# Nanobody design against a Bdellovibrionales BolA/IbaG protein

The target is a BolA/IbaG family iron-sulfur metabolism protein from Bdellovibrionales.

Target sequence: MPENKNLFPEITDLGYNACSMTAEEMEKRLKATYPQSTVAVIDSRGDQHHFEIRIKAPELETKTLIERHQEIMSVFDKELKSGEIHALSIKTL

Starting nanobody, numbered sequentially along the chain: EVQLVESGGGLVQAGGSLRLSCVASGIGANLKFMAWYRQPPGNERDWVATIYEDVANYADSVKGRFTVSRDNAKNTLYLQMNSLEPEDTATYYCWDLLRDIWGQGTLVTVSS

Co-folded model of the target and the binder:
Amino acid sequence: MPENKNLFPEITDLGYNACSMTAEEMEKRLKATYPQSTVAVIDSRGDQHHFEIRIKAPELETKTLIERHQEIMSVFDKELKSGEIHALSIKTL
Amino acid sequence: EVQLVESGGGLVQAGGSLRLSCVASGIGANLKFMAWYRQPPGNERDWVATIYEDVANYADSVKGRFTVSRDNAKNTLYLQMNSLEPEDTATYYCWDLLRDIWGQGTLVTVSS
Repeated sequence: MPENKNLFPEITDLGYNACSMTAEEMEKRLKATYPQSTVAVIDSRGDQHHFEIRIKAPELETKTLIERHQEIMSVFDKELKSGEIHALSIKTL
Repeated sequence: EVQLVESGGGLVQAGGSLRLSCVASGIGANLKFMAWYRQPPGNERDWVATIYEDVANYADSVKGRFTVSRDNAKNTLYLQMNSLEPEDTATYYCWDLLRDIWGQGTLVTVSS
């Protein structure tokens, strides 16, 4: 069965009800994208909008800083465009 | 090396307007992944707006009053601030999300 108990979800205030992305879900998506990675995602302000990503992955080690950051941001392209994520701070290890 | 320099801050009366500039210099500078933040006196930096490629998103407190724009020929990001309130008093920073580089900030003081 679909998970939708309400076929017409209410339009809600941005932030708390529209947020489908947590630090845990971001880690899962990053690990799925980079299966050999070590990933930690921190909700750095406790607001579900600001995240710090710490990641080490073999696929990234041969890339420039700019290429690494752009690639990682694109994993969250939808959420950055919708405003669900306000900003990412990326640290590649 | 890319550097960001904010300007356009100053003292303005409530209800007034200011336009802030953030000039990016250096080889390879672009303005596709940028943000504006502000730090009120004695407080943490607050998110104001993010530009991700061609889409801008704004904090609820500034929607309808603040607008971001950019001039790629001048490597300059703008923040147009209208209907300013005393609560908008802060140091305003631009941030290049891609490069993780911040400007030094420009002070905006809104008097009642």

All structures and binding effects described here are computed predictions, not experimental measurements.

## 1. V55P+L97M

V55P+L97M gives a large predicted loss against the starting design, which is kept. Originally, V55 in the binder's CDR2 rests against target K81, and L97 in CDR3 against target A87. The variant has no reliable modelled pose. Proline may distort CDR2, but its effect cannot be separated from that of the methionine.

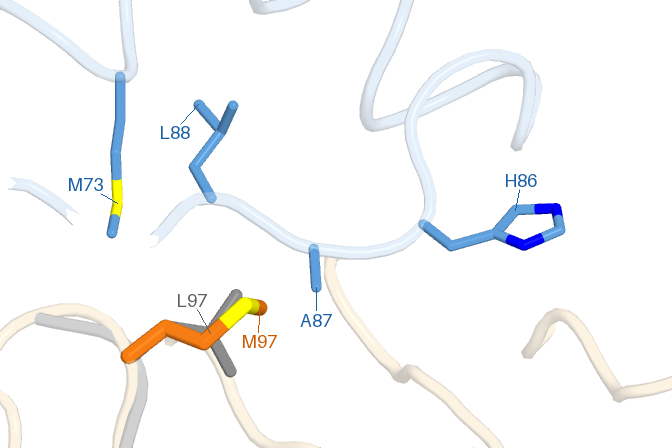
L97M beside target M73, H86, A87 and L88, with the old side chain gray, the new one orange and target residues blue. Only one of the repeated predictions is pictured each time, with dashes for its possible hydrogen bonds; only those that persist from model to model count as bonds in the text.

## 2. F33Y

F33Y brings a predicted gain and becomes the best design so far. This CDR1 ring lies against Q70 and M73 on a target helix both before and after. Tyrosine adds a hydroxyl, but no new hydrogen bond appears, so the contacts leave the gain unexplained.

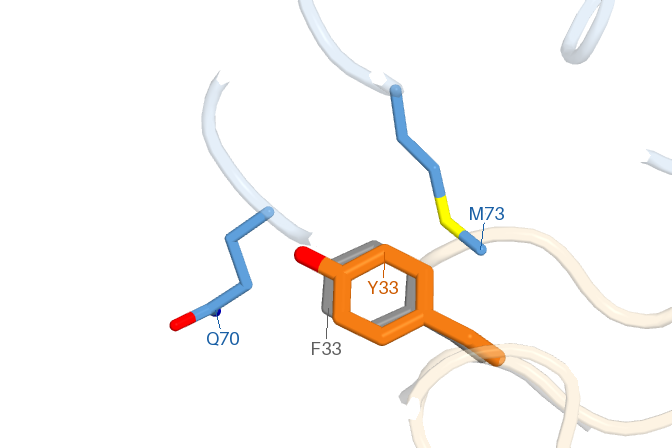
F33Y with target Q70 and M73.

## 3. V55W

With V55W the predicted loss is large, and valine stays. Tryptophan still touches target K81, but the pose shifts and the binder's framework residue Y37 stops packing against target H50. The bulky indole probably cannot fit without displacing the nanobody.

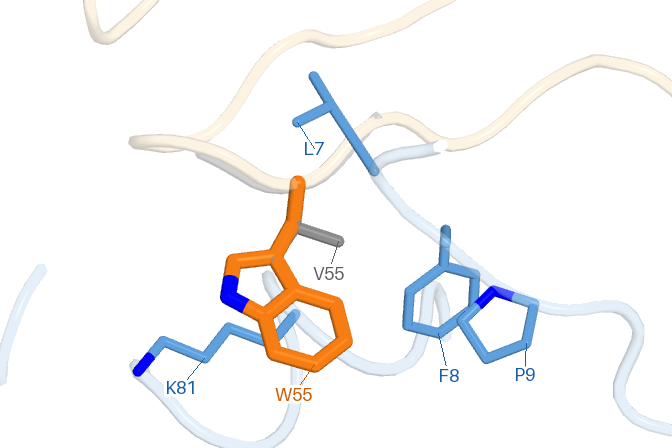
V55W near target L7, F8, P9 and K81, with the old binder laid onto the new pose.

## 4. A56I+D100M

A56I+D100M yields a predicted gain, and both mutations carry forward. In CDR3, D100 gives up a salt bridge to target K91, while methionine settles against target H69, S89 and I90. Binder W95 and L97 lose contact with target A87, leaving L97 against target M73. Position 56 in CDR2 makes no steady contact in either form. The new packing may outweigh the salt bridge, though an indirect contribution from I56 is possible.

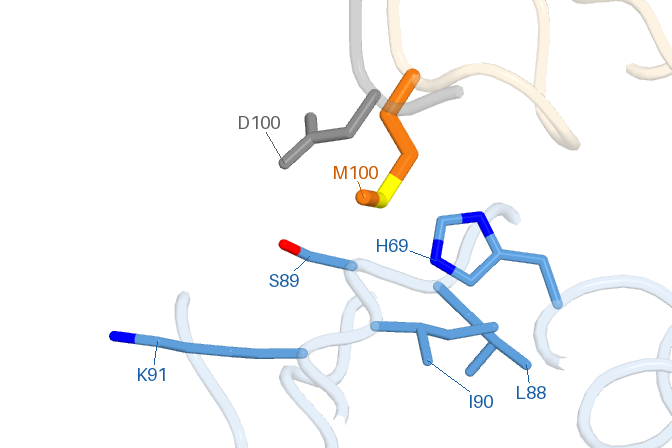
D100M among target H69, L88, S89, I90 and K91.

## 5. L97W+R99I

L97W+R99I is a predicted loss and is dropped. In CDR3, tryptophan keeps the contact with target M73 and also reaches L80, while isoleucine touches target I66 as arginine did. Binder W95 regains target A87. The added contacts do not account for the loss, and they show that more hydrophobic contact need not mean a better design.

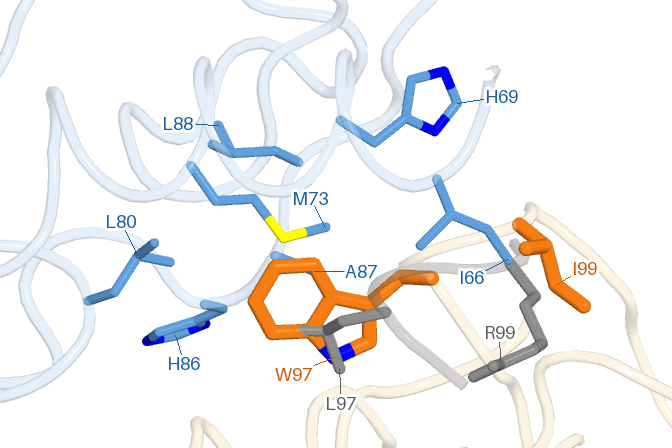
L97W and R99I with target I66, H69, M73, L80 and A87.

## 6. L97I+L98G

A large predicted loss follows L97I+L98G, so both leucines remain. I97 still meets target M73. G98 retains the backbone hydrogen bond to target H69 but loses all of leucine's packing against I66, H69, Q70 and M73. Uncovering this helix face, and perhaps loosening CDR3, is the likelier cause, although neither mutation is tested alone.

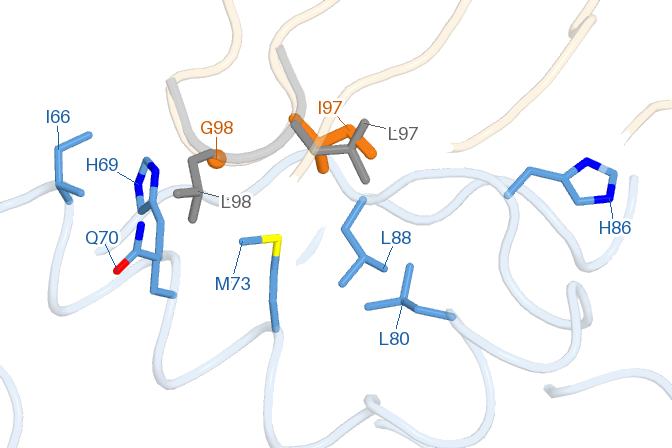
L98G and L97I facing target I66, H69, Q70 and M73.

## 7. E53K

E53K leaves predicted binding about the same and is not adopted. In CDR2, E53 forms a salt bridge with target K81 but sits near the like charge of target D77. Lysine pairs with D77 instead, while binder Y33 loses contact with target Q70. With opposite charges neighboring each other on the target, one salt bridge appears simply to replace another.

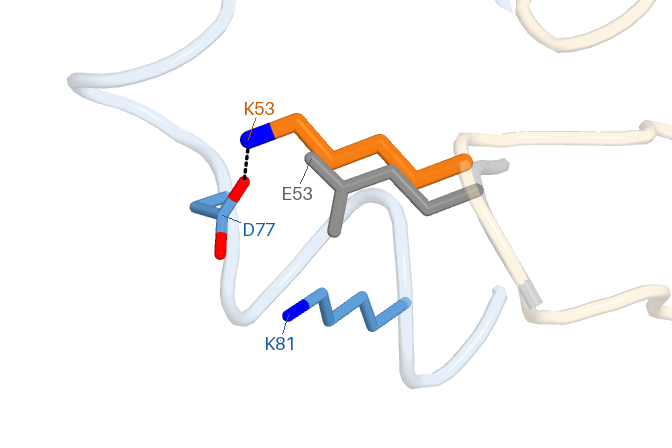
E53K with target D77 and K81.

## 8. N30D+K32Y

The prediction is essentially unchanged for N30D+K32Y, and the best design so far stands. Neither CDR1 position touches the target steadily before or after, which may be why the shift in charge matters so little.

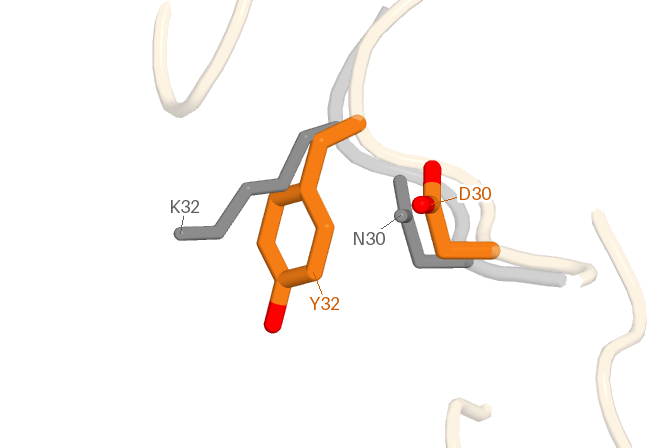
N30D and K32Y, with no target residue close enough to be drawn.

## 9. Y52K

Y52K causes a large predicted loss and is discarded. Y52 in CDR2 hydrogen-bonds to target D77 and lays its ring against D77, L80 and K81. With lysine, no dependable pose emerges. Lysine could in principle pair with D77, but it lacks the flat ring and brings a positive charge toward K81, so a polar tip alone seems insufficient.

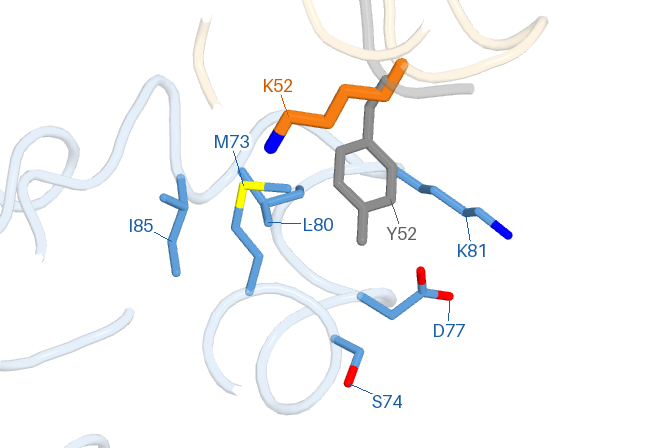
Y52K near target M73, D77, L80 and K81, with the variant laid onto the earlier design's pose.

## 10. E53D+N57G+L97Y

E53D+N57G+L97Y shows a large predicted loss, and none of it is kept. The mutations shorten the acid that pairs with target K81, remove the CDR2 asparagine that hydrogen-bonds to the K81 backbone and touches G83, and enlarge the residue against target M73. The variant cannot be placed reliably, and any of the three could be responsible.

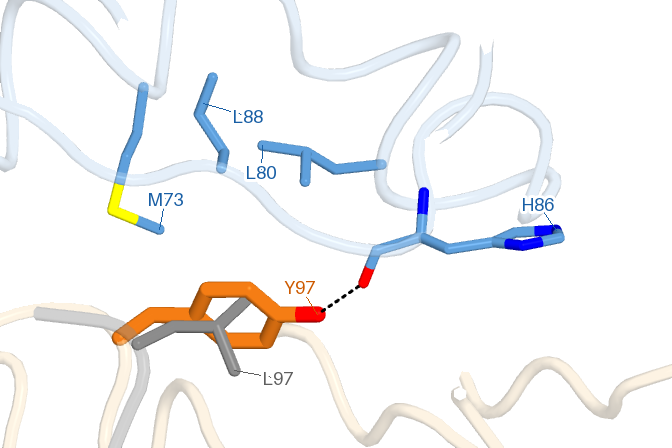
L97Y with target M73, L80, H86 and L88.

## 11. G28T+E53K+M100N

For G28T+E53K+M100N, the result is a large predicted loss with no trustworthy pose, and the variant is set aside. E53K alone was neutral, which points toward the other mutations or the combination. M100N removes the methionine lying against target H69, S89 and I90. G28 makes no steady target contact, but glycine may permit a CDR1 backbone shape that threonine disfavors.

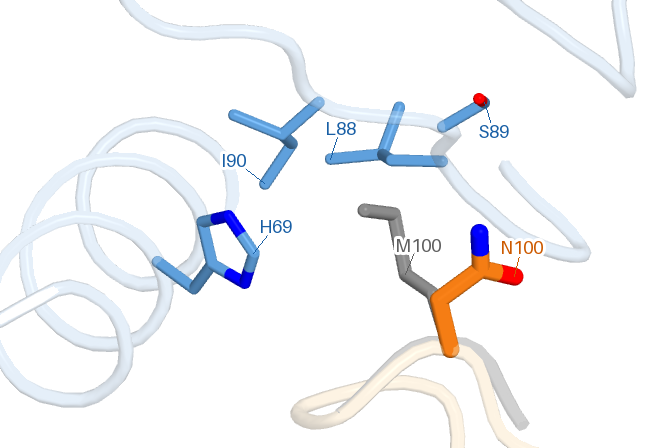
M100N near target H69, L88, S89 and I90, with the variant laid onto the earlier design's pose.

## 12. N57S+L97V+L98T

N57S+L97V+L98T produces a large predicted loss and is not carried forward. All three side chains shrink: N57 at target K81 and G83, L97 at target M73, and L98 along the target helix from I66 to M73. The modelled pose is uncertain. As in variant 6, reduced helix coverage is a plausible cause, but it is not isolated.

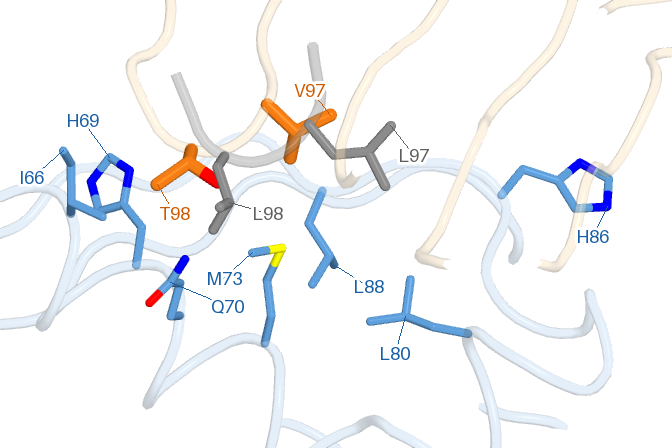
L98T and L97V with target I66, H69, Q70 and M73.

## 13. V55A

V55A makes no appreciable predicted difference, so valine is retained. Alanine still touches target K81. Taken with V55W, this suggests that the position needs little side chain and has limited room for a large one.

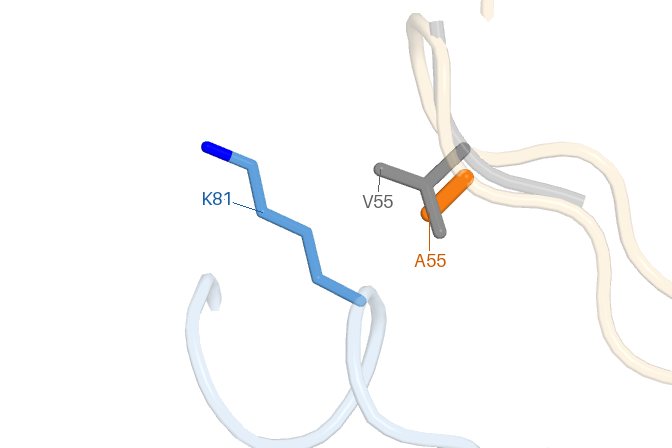
V55A beside target K81.

## 14. Y52I+N57T+R99M

Y52I+N57T+R99M comes out as a large predicted loss and is dropped. I52 touches target L80 and K81 but loses both the hydrogen bond and the packing with D77. T57 stays against target G83 without bonding to the K81 backbone, and M99 keeps target I66. Elsewhere, binder L97 gains target A87 and binder Y33 loses target Q70. The two missing CDR2 hydrogen bonds offer the most direct explanation, though their shares are unknown.

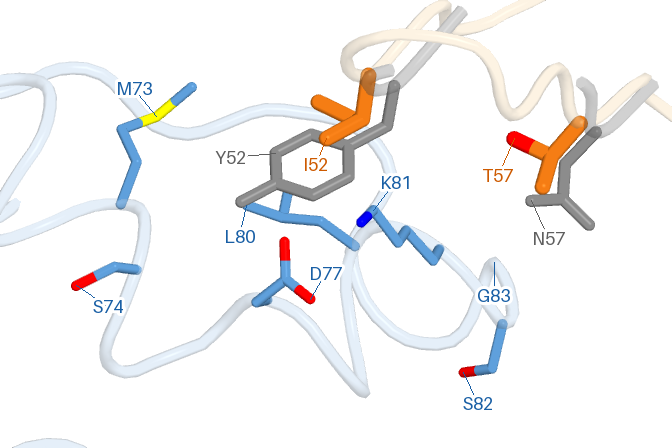
Y52I and N57T with target D77, L80, K81 and G83.

## 15. Y33R+Y52L+L97I

The predicted loss from Y33R+Y52L+L97I is large, leaving the best design so far in place. Two rings disappear: Y33 from target Q70 and M73, and Y52 from target D77, L80 and K81. Position 97, against target M73, also changes shape. No convincing pose is found, which is consistent with a need for the tyrosines without singling out either.

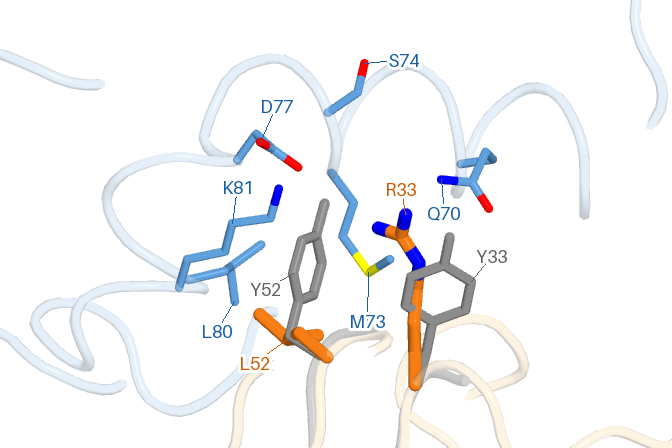
Y52L and Y33R near target Q70, M73, D77, L80 and K81, with the variant laid onto the earlier design's pose.

## 16. N57D+L97F+R99E

N57D+L97F+R99E also registers a large predicted loss, lacks a reliable pose and is discarded. Aspartate cannot donate a hydrogen bond to the backbone of target K81 as asparagine can. Phenylalanine adds bulk at target M73, and glutamate reverses the charge beside target I66. Any of these changes might contribute.

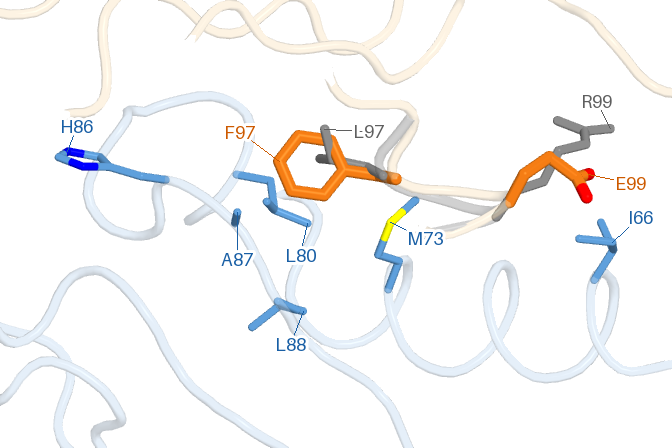
L97F and R99E near target I66, M73, L80 and A87, with the variant laid onto the earlier design's pose.

## 17. Y33N+T50L+L97Y

Y33N+T50L+L97Y leads to a large predicted loss and is not adopted. N33 loses target Q70 and only grazes M73. In CDR2, L50 cannot make threonine's hydrogen bond to the backbone of target H86, and merely brushes L80, I85 and H86. Y97 stays on target M73. Binder Y37 picks up a bond to the H86 backbone and W95 regains target A87, but E53 loses its salt bridge to target K81. The new contacts apparently fail to make up for the lost ones.

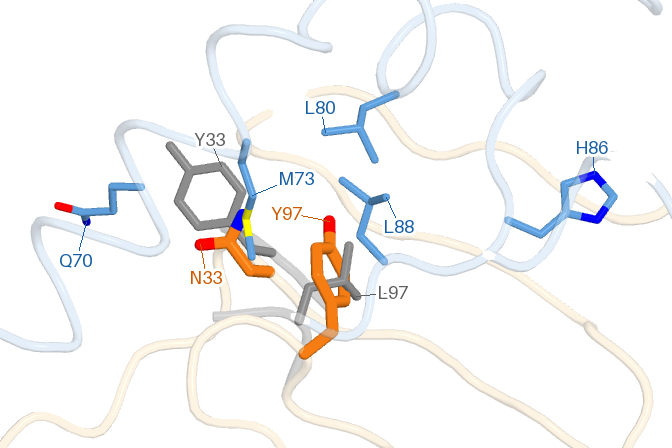
L97Y and Y33N with target Q70, M73, L80 and H86.

## 18. K32Y+E53K+M100N

K32Y+E53K+M100N delivers a predicted gain and becomes the best design so far. Y32 makes no steady contact, and K53 bridges to target D77 in place of K81. N100 gives up methionine's packing and only skims target S89. Meanwhile, binder N57 adds a hydrogen bond to the backbone of target L80, and W95 returns to target A87.

Slightly better seating may explain the gain, but no single mutation can be credited. Variant 11 shares E53K+M100N and differs only in having T28 and K32, so its loss seems to depend on CDR1 rather than on that pair alone.

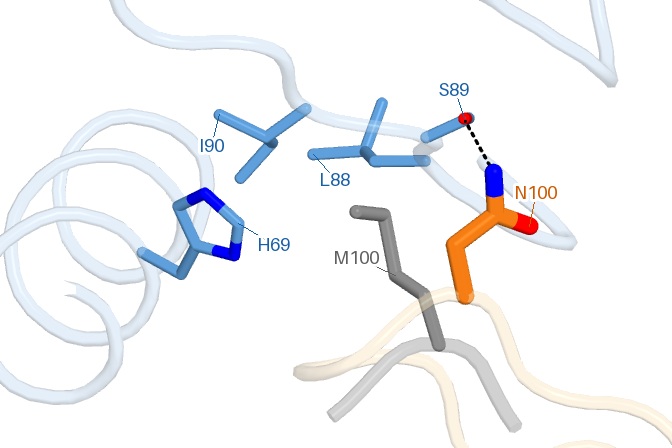
M100N with target H69, L88, S89 and I90.

## 19. Y33F+K53E

Y33F+K53E, which restores two starting residues, gives a large predicted loss and is not kept. F33 holds target Q70 but loses M73. E53 regains the salt bridge to target K81, along with the unfavorable approach to D77. The direction agrees with variant 2, but since E53K alone was neutral, the size may reflect the combination or the newer background.

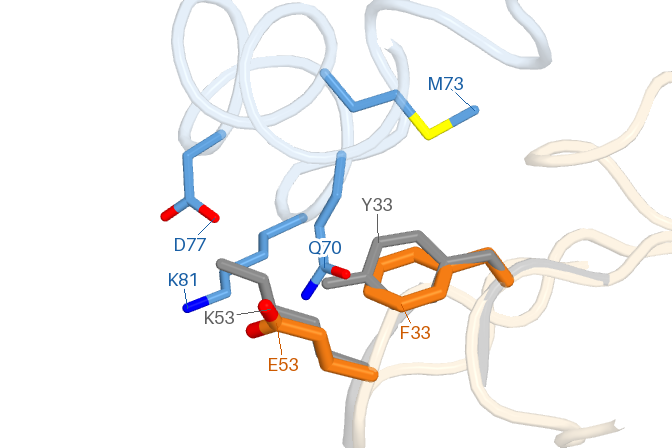
Y33F and K53E near target Q70, M73, D77 and K81, with the old binder laid onto the new pose.

## The resulting design

Variant 18 is the best overall, with a large predicted gain over the start and a confidently modelled interface. It carries K32Y+F33Y+E53K+A56I+D100N.

Final sequence: EVQLVESGGGLVQAGGSLRLSCVASGIGANLYYMAWYRQPPGNERDWVATIYKDVINYADSVKGRFTVSRDNAKNTLYLQMNSLEPEDTATYYCWDLLRNIWGQGTLVTVSS

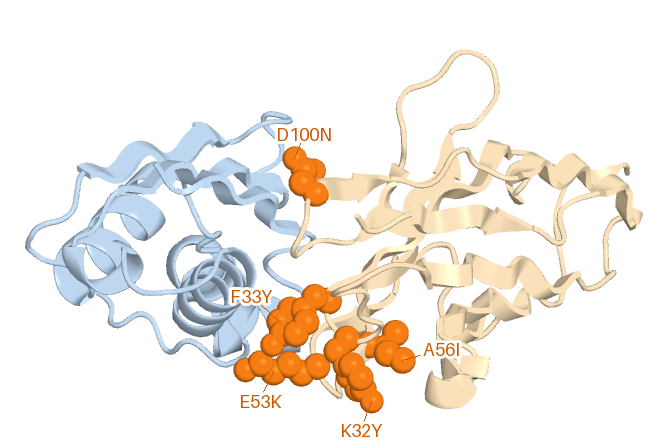
The whole final complex, with the target pale blue, the binder pale orange and side chains that differ from the start as orange spheres.

## What the predictions favor for this target

The predictions favor covering the target's helical surface from I66 to K81 with well-fitted hydrophobic and aromatic side chains. Binder L98 spans I66, H69, Q70 and M73, and tyrosine is preferred at binder position 33, against Q70 and M73. Y52 has the clearest support: its ring meets target M73, D77, L80 and K81, and it hydrogen-bonds to D77 and the M73 backbone.

Polar residues complete the modelled interface. Binder N57 bonds to the backbone of target L80 and K81, and T50 to that of H86. K53 pairs with target D77, though its advantage appears only alongside other mutations. In the framework, Y37 meets target H50, W47 meets H86, and binder R45 makes a backbone hydrogen bond with target R45. These three and W95, against target A87, were never mutated.

Position 55 is best kept small, as valine or alanine. Position 100 appears to need neither a salt bridge nor extensive packing. The predictions argue against bulk at 55, removing the rings at 33 or 52, and shrinking L98. Every variant replacing G28, T50, N57, L97 or R99 is also a predicted loss, but always with other mutations present, so keeping those residues is a cautious choice rather than a demonstrated requirement.